The starting design is a nanobody set against a putative quinol monooxygenase from Pseudomonas. Residues are numbered sequentially along each chain, not by an antibody scheme.

Target: MFIEGVSTIHIQAAPDHHYELGVRLENIIEDFGAHPDCASYFVSRCTIDLDVWVVSSHWTTYAAMERHFTDPSLGRFMDLLASRAVRRIEFNSFFNKHSGHAVSLIGREAL

Starting nanobody: QVQLQESGGGSVQPGGSLTLSCAASGYIGSILQIGWFRQAPGKENEGVAAIVIRNGFTTYADSVKGRFTISRDNAKDTVYLRMNSLKPEDTAIYYCASTRYMSVDEEDYDYWGQGTQVTVSS

A model of the two together, with the target as the first chain:
């Protein structure tokens, strides 16, 4: 199985909510991993900083990953902010260095 | 480096409307979210509204919900705050700010505009 894209969602839990956040994150992503081009989608907790969680996903096509992270269903993460369960959320996407893909953005060139 | 420039502030009567603009330049590809904050004389800074640039998701403070609308024009690298049904308590300096996070806390915003004054008085 070849992975073209990797995503991480770094989540800083609010202190009063770190017990329940894992269940909420699992509920948010419940059906995301069923996508045909999604190889994995799971929740992890930092072993040193108990307020830190990461939602990781691996994708066989980069385009499917990009579409997923612009989809309205990602709004479920905004509910965590609205309920003050989290302090901040950081989204990062990466392409596999060996995929041969280039990301074309306004004002950018493939390296 | 990101640079933000507000415009559109001014004076209006209660019930009036204004639209603020926040033009972004520099390394704008690093921006996930732009937010509006306001500070009235003698008050703490208050988050007003925020928008996630890539997908258009918005949040609002309860005090402005239903009256204010945040929007984006990615072709112009500009975010707007349309303010309707303005009240004297909306009088403040309004700042736009940018962040690489999804957050409502001012401490997570890295770049700030200079501010634009909004005054609502009879």
């Amino acid at each position: 199985m070849f992975i073209e894209g990797v995503s991480t969602i770094h989540i800083q839990a609010a202190p009063d909510h770190h017990y329940e956040l894992g269940v909420r994150l699992e509920n948010i992503i419940e059906d995301f991993g069923a996508h045909p081009d999604c190889a994995s989608y799971f929740v992890s907790r930092c072993t040193i900083d108990l307020d830190v969680w990461v939602v990781s996903s691996h994708w066989t096509t980069y385009a499917a990953m990009e579409r997923h992270f612009t989809d309205p269903s990602l709004g479920r993460f905004m509910d965590l902010l609205a309920s003050r369960a989290v302090r901040r959320i950081e989204f990062n996407s990466f392409f596999n260095k060996h995929s041969g893909h280039a990301v074309s953005l306004i004002g950018r060139e493939a390296l | 480096q990101v640079q933000l420039q507000e415009s559109g502030g001014g004076s209006v009567q209660p019930g009036g409307s204004l639209t603020l603009s926040c033009a972004a330049s520099g390394y704008i590809g690093s921006i996930l979210q732009i937010g509006w904050f306001r500070q009235a004389p003698g008050k703490e800074n208050e988050g007003v509204a925020a928008i996630v640039i890539r997908n258009g998701f918005t949040t609002y403070a309860d005090s402005v919900k239903g009256r204010f609308t945040i929007s984006r024009d990615n072709a112009k690298d500009t975010v707007y705050l349309r303010m309707n049904s303005l009240k004297p308590e909306d009088t403040a300096i309004y700042y736009c700010a940018s962040t690489r996070y999804m957050s409502v806390d001012e401490e997570d915003y890295d770049y700030w505009g200079q501010g634009t004054q909004v005054t609502v008085s009879s």

The nanobody sits across a helix and a neighbouring strand of the target. From its CDR2 loop, F57 rests on target P72, L74 and G75, and T59 on M78. Its CDR3 loop follows the strand, with M102 lying among target M78, L81, I89 and F91, and Y101 and S103 on either side in the sequence. Around them, binder R100 forms a salt bridge with target E90, while binder D105, E107 and D108 all pair with target R87.

All structures and binding outcomes here are computed, not measured. Each trial makes replacements in the reference, the best design so far, and is compared with it.

## Trial 1: E107G

Is E107G expected to be affinity-enhancing or affinity-reducing?

Result: Expected to be neither, so the reference stays.

Binder E107 forms a salt bridge with target R87, whereas glycine makes no stable contact. Binder D105 and D108 also pair with that arginine in the reference, which may be why this bridge can be spared.

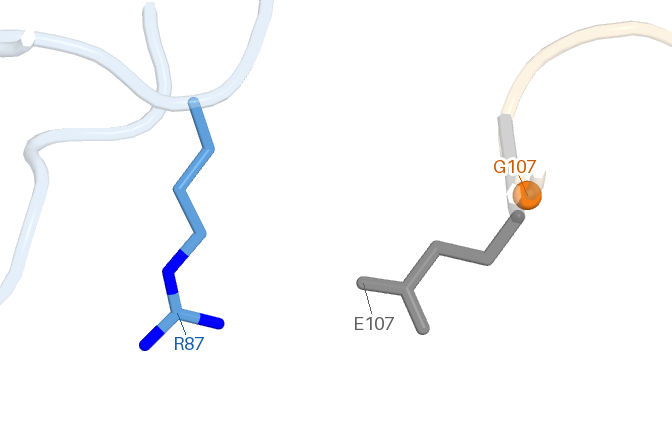
E107G beside target R87, with the old side chain in gray, the new one in orange and target residues in blue. These views use one predicted model apiece and draw its polar contacts as dashes; some don't hold up in repeat predictions, and the text doesn't count them.

## Trial 2: D108Y

How does D108Y affect the predicted affinity for the target?

Result: Predicted affinity increases, and this variant becomes the reference.

Binder D108 forms salt bridges with target R87 and R88 and lies against R88. Tyrosine gives up the charge but lies against both arginines, and elsewhere binder F57 gains contact with target M78. Arginine offers a long stem and a flat end as well as a charge, and a side chain larger than aspartate may make better use of that surface.

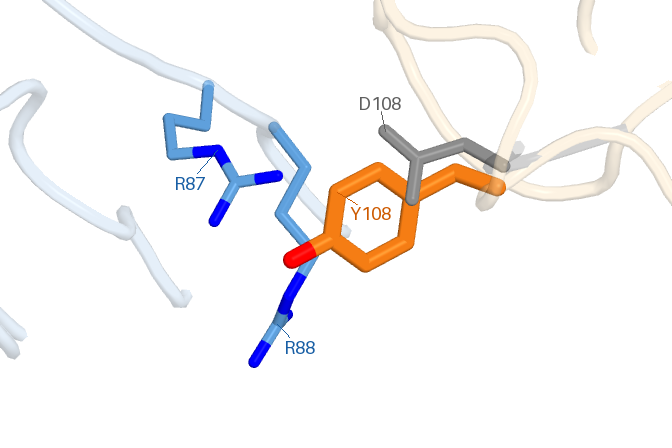
D108Y with target R87 and R88.

## Trial 3: S103G

Would the S103G variant be preferred over the reference for engaging the target?

Result: No, the reference is predicted to bind far better.

Binder S103 hydrogen-bonds to the backbone of target R87 and touches R88. With glycine, no reliable binding arrangement emerges. Removing the hydroxyl and making the loop more flexible could both unsettle CDR3 along the target strand.

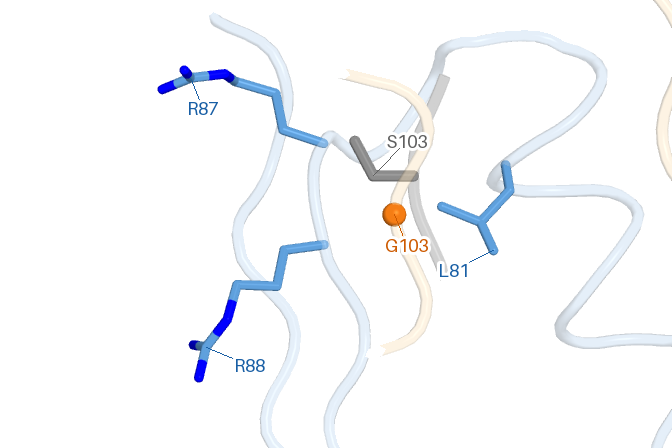
S103G with target L81, R87 and R88.

## Trial 4: M102Q

Should M102Q be expected to raise or lower affinity?

Result: Expected to lower it sharply, so it is dropped.

Binder M102 nestles among target M78, L81, I89 and F91, and its backbone hydrogen-bonds to that of I89. The glutamine variant cannot be placed confidently on the target. Glutamine has a similar length, but its amide probably finds too little in this oily pocket to replace the water it must shed.

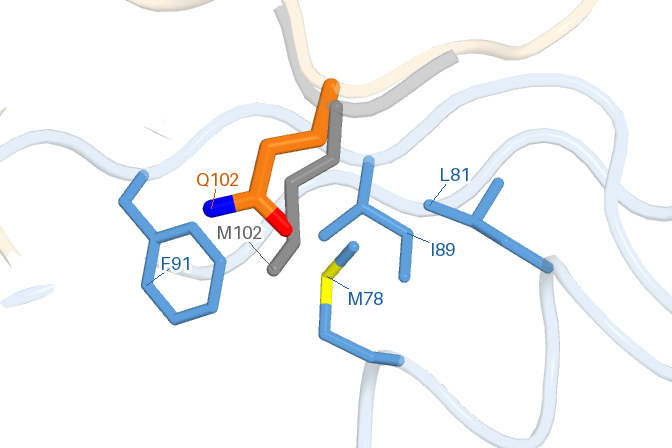
M102Q with target M78, L81, I89 and F91.

## Trial 5: M102I

What does M102I do to the modelled affinity?

Result: Modelled affinity falls steeply, and methionine stays.

Isoleucine is hydrophobic, yet it too leaves the complex without a dependable structure. Shape therefore seems to matter as well. Methionine is long and pliable, while isoleucine is shorter and branches next to the backbone, so it may fail to reach into the pocket or may crowd the backbone pairing with target I89.

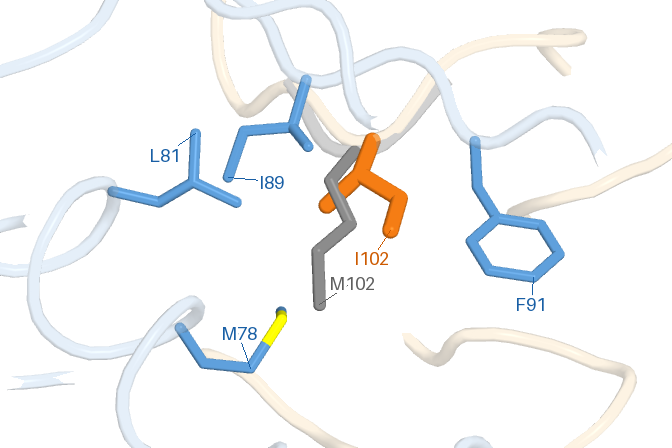
M102I with target M78, L81, I89 and F91.

## Trial 6: F57L, Y101D, D105G and Y108W

Would a variant with F57L, Y101D, D105G and Y108W be preferred over the reference?

Result: No, its predicted binding is far weaker.

In the reference, binder F57 covers the target helix, Y101 lies on target R88 and E90, D105 pairs with R87, and Y108 lies on both arginines. The variant has no trustworthy docked position. Placing an aspartate near target E90 could cause repulsion, but with four simultaneous replacements none can be singled out.

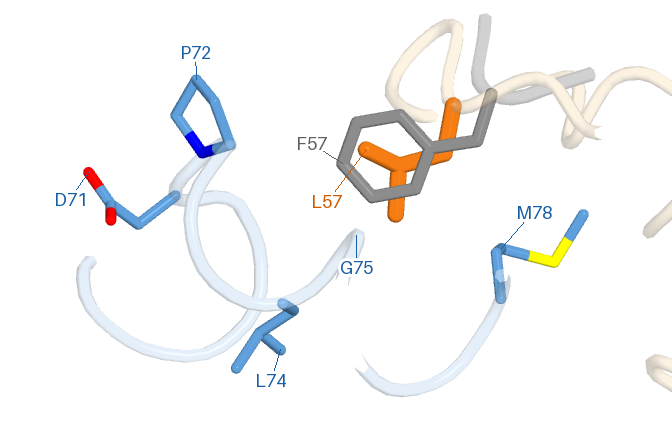
F57L with target D71, P72, L74, G75 and M78.

## Trial 7: S103Y

Is S103Y expected to strengthen or weaken binding?

Result: Expected to weaken it greatly, so serine stays.

Tyrosine has a hydroxyl, but at the far end of a large ring, where it is unlikely to reproduce the serine's bond to the backbone of target R87. No convincing complex is obtained. Taken with the glycine result, this suggests that the site suits a small side chain able to hydrogen-bond at short range.

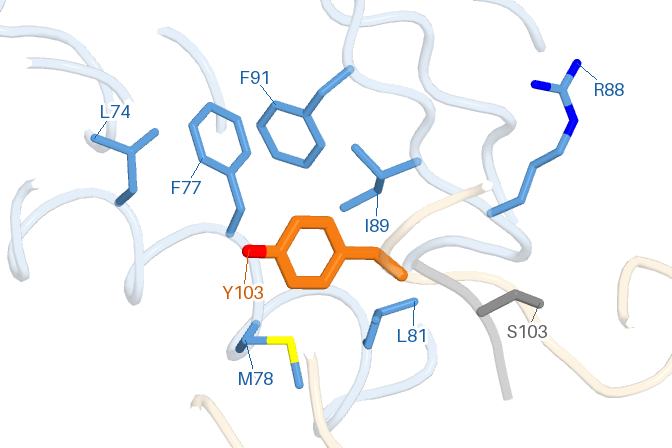
S103Y laid onto the earlier design's pose, with target L74, F77, M78, L81, R88, I89 and F91.

## Trial 8: Y101V

What is the predicted effect of Y101V on affinity?

Result: Predicted affinity decreases, and the reference is unchanged.

Binder Y101 spans target R88 and E90, which project from the same face of the strand. Valine keeps the contact with E90 but loses R88. The broad ring probably helps by covering the stems of both residues at once.

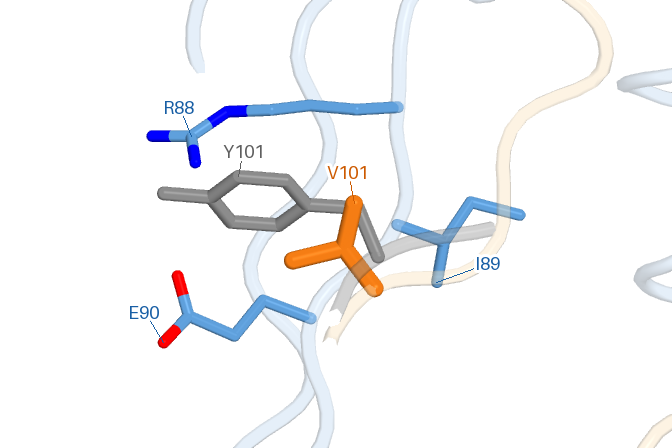
Y101V with target R88, I89 and E90.

## Trial 9: L32V, F57T, T58I and D105E

Would combining L32V, F57T, T58I and D105E give a design preferred over the reference?

Result: No; neither is predicted to bind better, and the reference stays.

The binder shifts on the target. The faint contacts of binder L32, in CDR1, with target F91 and of binder T58 with M78 disappear. Threonine at 57 keeps target G75 and M78 but loses P72 and L74, while glutamate at 105 retains the salt bridge to R87 and also lies against it. Gains and losses may cancel, though this trial cannot separate them.

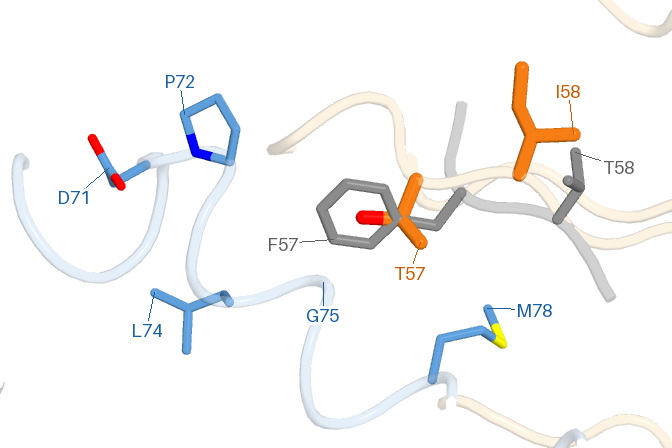
F57T and T58I with target D71, P72, L74, G75 and M78.

## Trial 10: Y101N

Is Y101N expected to be affinity-enhancing or affinity-reducing?

Result: Expected to be strongly reducing, so tyrosine stays.

Where tyrosine lies across target R88 and E90, asparagine leaves the binder with no well-defined placement. It fares worse than valine, which suggests that this position needs nonpolar surface, even though the target residues beneath it are charged.

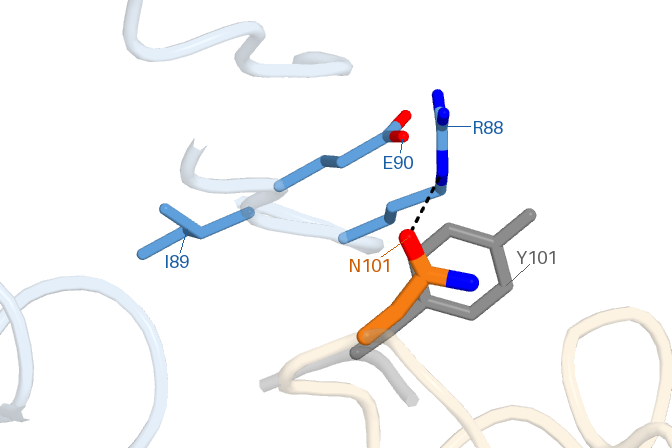
Y101N with target R88, I89 and E90.

## Trial 11: Y108E

How does computed affinity respond to Y108E?

Result: There is no discernible effect on computed affinity, and Y108 is kept.

Glutamate trades the ring's contact with both arginines for salt bridges to target R87 and R88, and still lies against R88. These are the contacts the original aspartate makes, so contacts alone do not explain why glutamate matches tyrosine when aspartate does not. Its extra length may allow a more comfortable geometry.

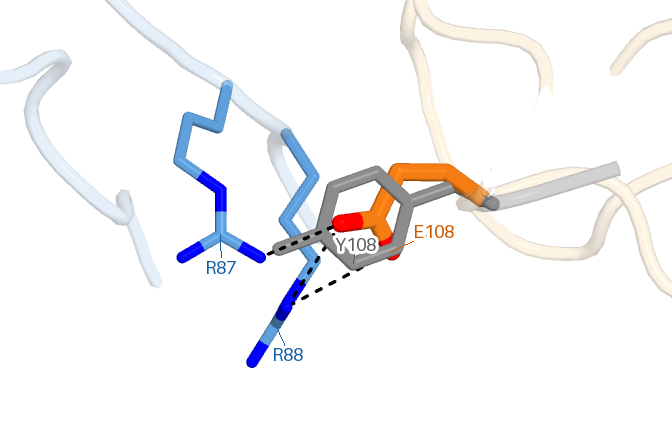
Y108E with target R87 and R88.

## Trial 12: D105E

Would the D105E variant be preferred over the reference for engaging the target?

Result: Yes, it is predicted to bind better and becomes the reference.

Both acids form a salt bridge with target R87, but glutamate also lies against the arginine. Next door, binder V104 gains contacts with target L81 and R84. The added methylene may let the loop settle closer while keeping the charges paired. The same replacement is part of the neutral combination in trial 9, where its benefit may be masked.

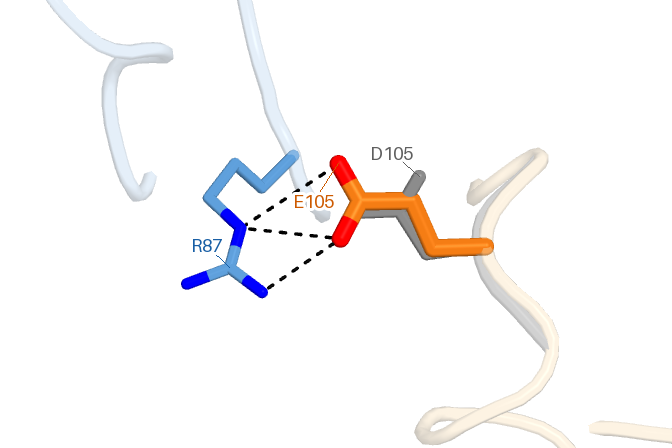
D105E with target R87.

## Trial 13: V52Y

Should V52Y be expected to raise or lower affinity?

Result: Expected to lower it, so it is not carried forward.

Binder V52, in CDR2, only grazes target M78, whereas tyrosine reaches F91. However, the binder shifts, losing a hydrogen bond from its R100 to target N92 and the contact of its V104 with R84. In this setting, making room for the ring seems to cost more than the aromatic contact returns.

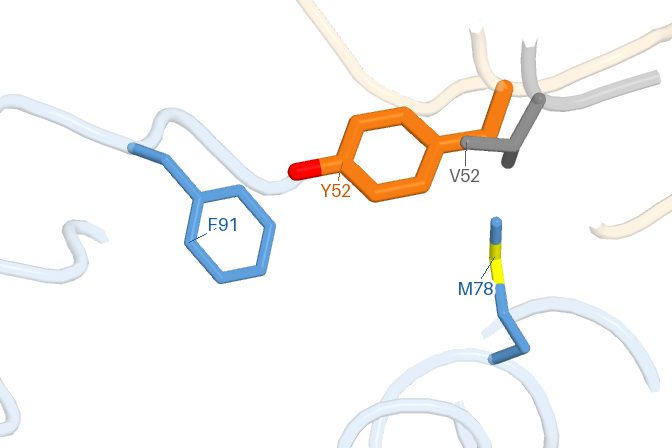
V52Y with target M78 and F91.

## Trial 14: V104L

What does V104L do to the modelled affinity?

Result: Modelled affinity decreases, and the reference stays.

Binder V104 sits against target L81 and R84. Leucine, although larger, loses L81 and only brushes R84. Its branch lies farther from the backbone, which may fit this spot less well with the binder in its present position.

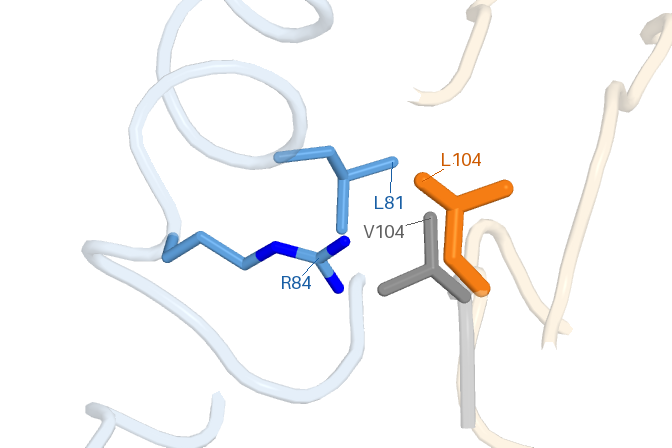
V104L with target L81 and R84.

## Trial 15: M102E

Would the M102E variant be preferred over the reference?

Result: No, the reference is predicted to bind much more strongly.

In the current reference, binder M102 contacts target F77, M78, L81 and F91 and keeps its backbone bond to I89. Glutamate yields no credible bound structure. Burying a charge among these hydrophobic residues is likely to be costly, in line with the glutamine result.

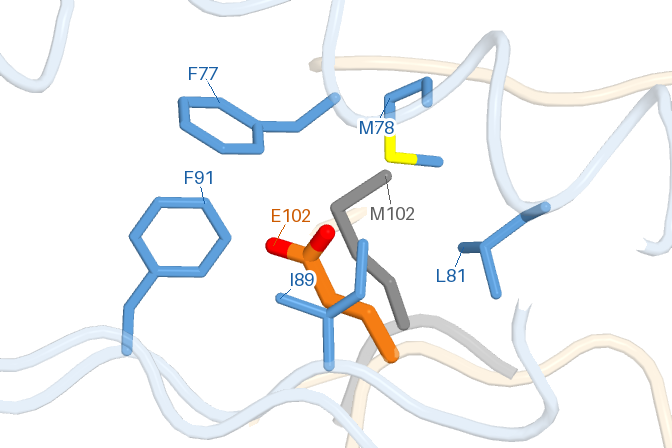
M102E with target F77, M78, L81, I89 and F91.

## Trial 16: L32Y, F57L, T99S and V104L

Are L32Y, F57L, T99S and V104L together expected to enhance or reduce affinity?

Result: Expected to enhance it, and all four enter the reference.

The replaced residues themselves gain no contacts. Position 32 loses its light touch on target F91, and position 99 in CDR3 has no stable contact before or after. L57 keeps target L74 and M78 but not P72 or G75, and L104 merely skims L81.

The binder also shifts. Its M102 loses contact with target F91, but CDR2 engages new ground: binder R54 forms a salt bridge with target E66, and binder N55 hydrogen-bonds to the backbone of F69 and rests on T70. These contacts plausibly account for the gain. No single replacement can be credited, and V104L alone is unfavorable in trial 14.

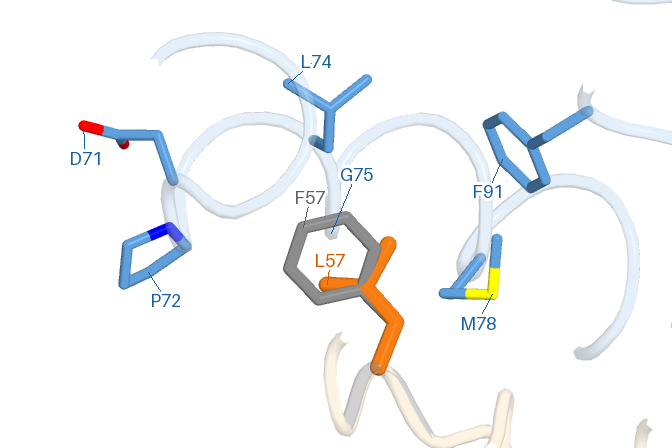
F57L, with the old binder laid onto the new pose, beside target D71, P72, L74, G75, M78 and F91.

## Trial 17: V52Y

What is the predicted effect of V52Y on the affinity of this new reference?

Result: Predicted affinity increases, and the replacement is kept.

Binder V52 now has no stable target contact, and tyrosine again reaches target F91. Unlike in trial 13, it does so without shifting the binder or costing other contacts. The rearranged interface probably leaves room for the ring, which covers a residue that binder M102 no longer touches. A replacement's value can depend on its surroundings.

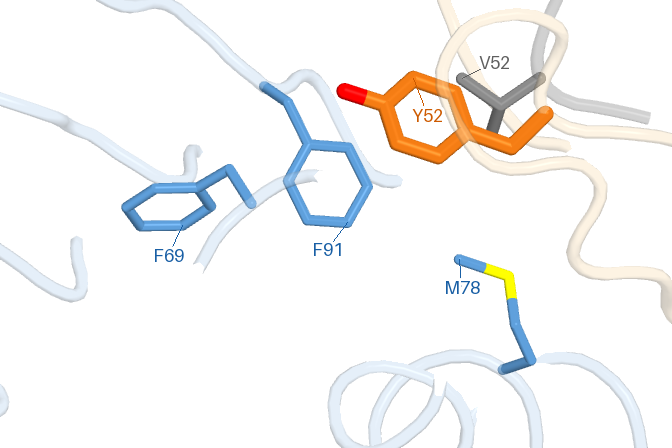
V52Y with target F69, M78 and F91.

## What the target wants

The best design is the one from trial 17, carrying L32Y, V52Y, F57L, T99S, V104L, D105E and D108Y. It is predicted to bind far better than the start, with a confidently modelled interface.

Final nanobody: QVQLQESGGGSVQPGGSLTLSCAASGYIGSIYQIGWFRQAPGKENEGVAAIYIRNGLTTYADSVKGRFTISRDNAKDTVYLRMNSLKPEDTAIYYCASSRYMSLEEEYYDYWGQGTQVTVSS

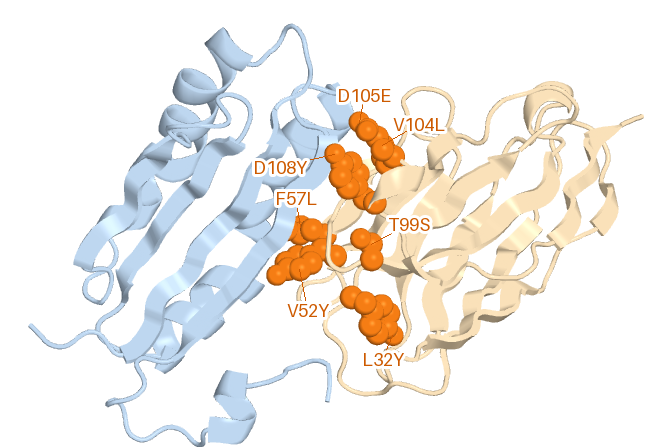
The whole final complex, with the target in pale blue, the binder in pale orange and side chains that differ from the start as orange spheres.

The predictions favor a CDR3 core that follows the target strand: a broad ring at binder 101 across target R88 and E90, methionine at 102 against M78 and L81 with its backbone paired to I89, and serine at 103 bonding to the backbone of R87. They disfavor smaller side chains at 101, polar, charged or beta-branched ones at 102, and either glycine or a bulky ring at 103.

Around target R87 and R88, the predictions favor reach as well as charge, with glutamate at binder 105 and tyrosine or glutamate at 108. The salt bridge from 107 appears dispensable where tested, while binder R100 still pairs with target E90.

In the final arrangement, CDR2 extends the interface through R54 and N55 near target E66, F69 and T70, with L57 and T59 along the helix. Tyrosine at 52 is favored against target F91, but only when the binder can accommodate it without giving up other contacts.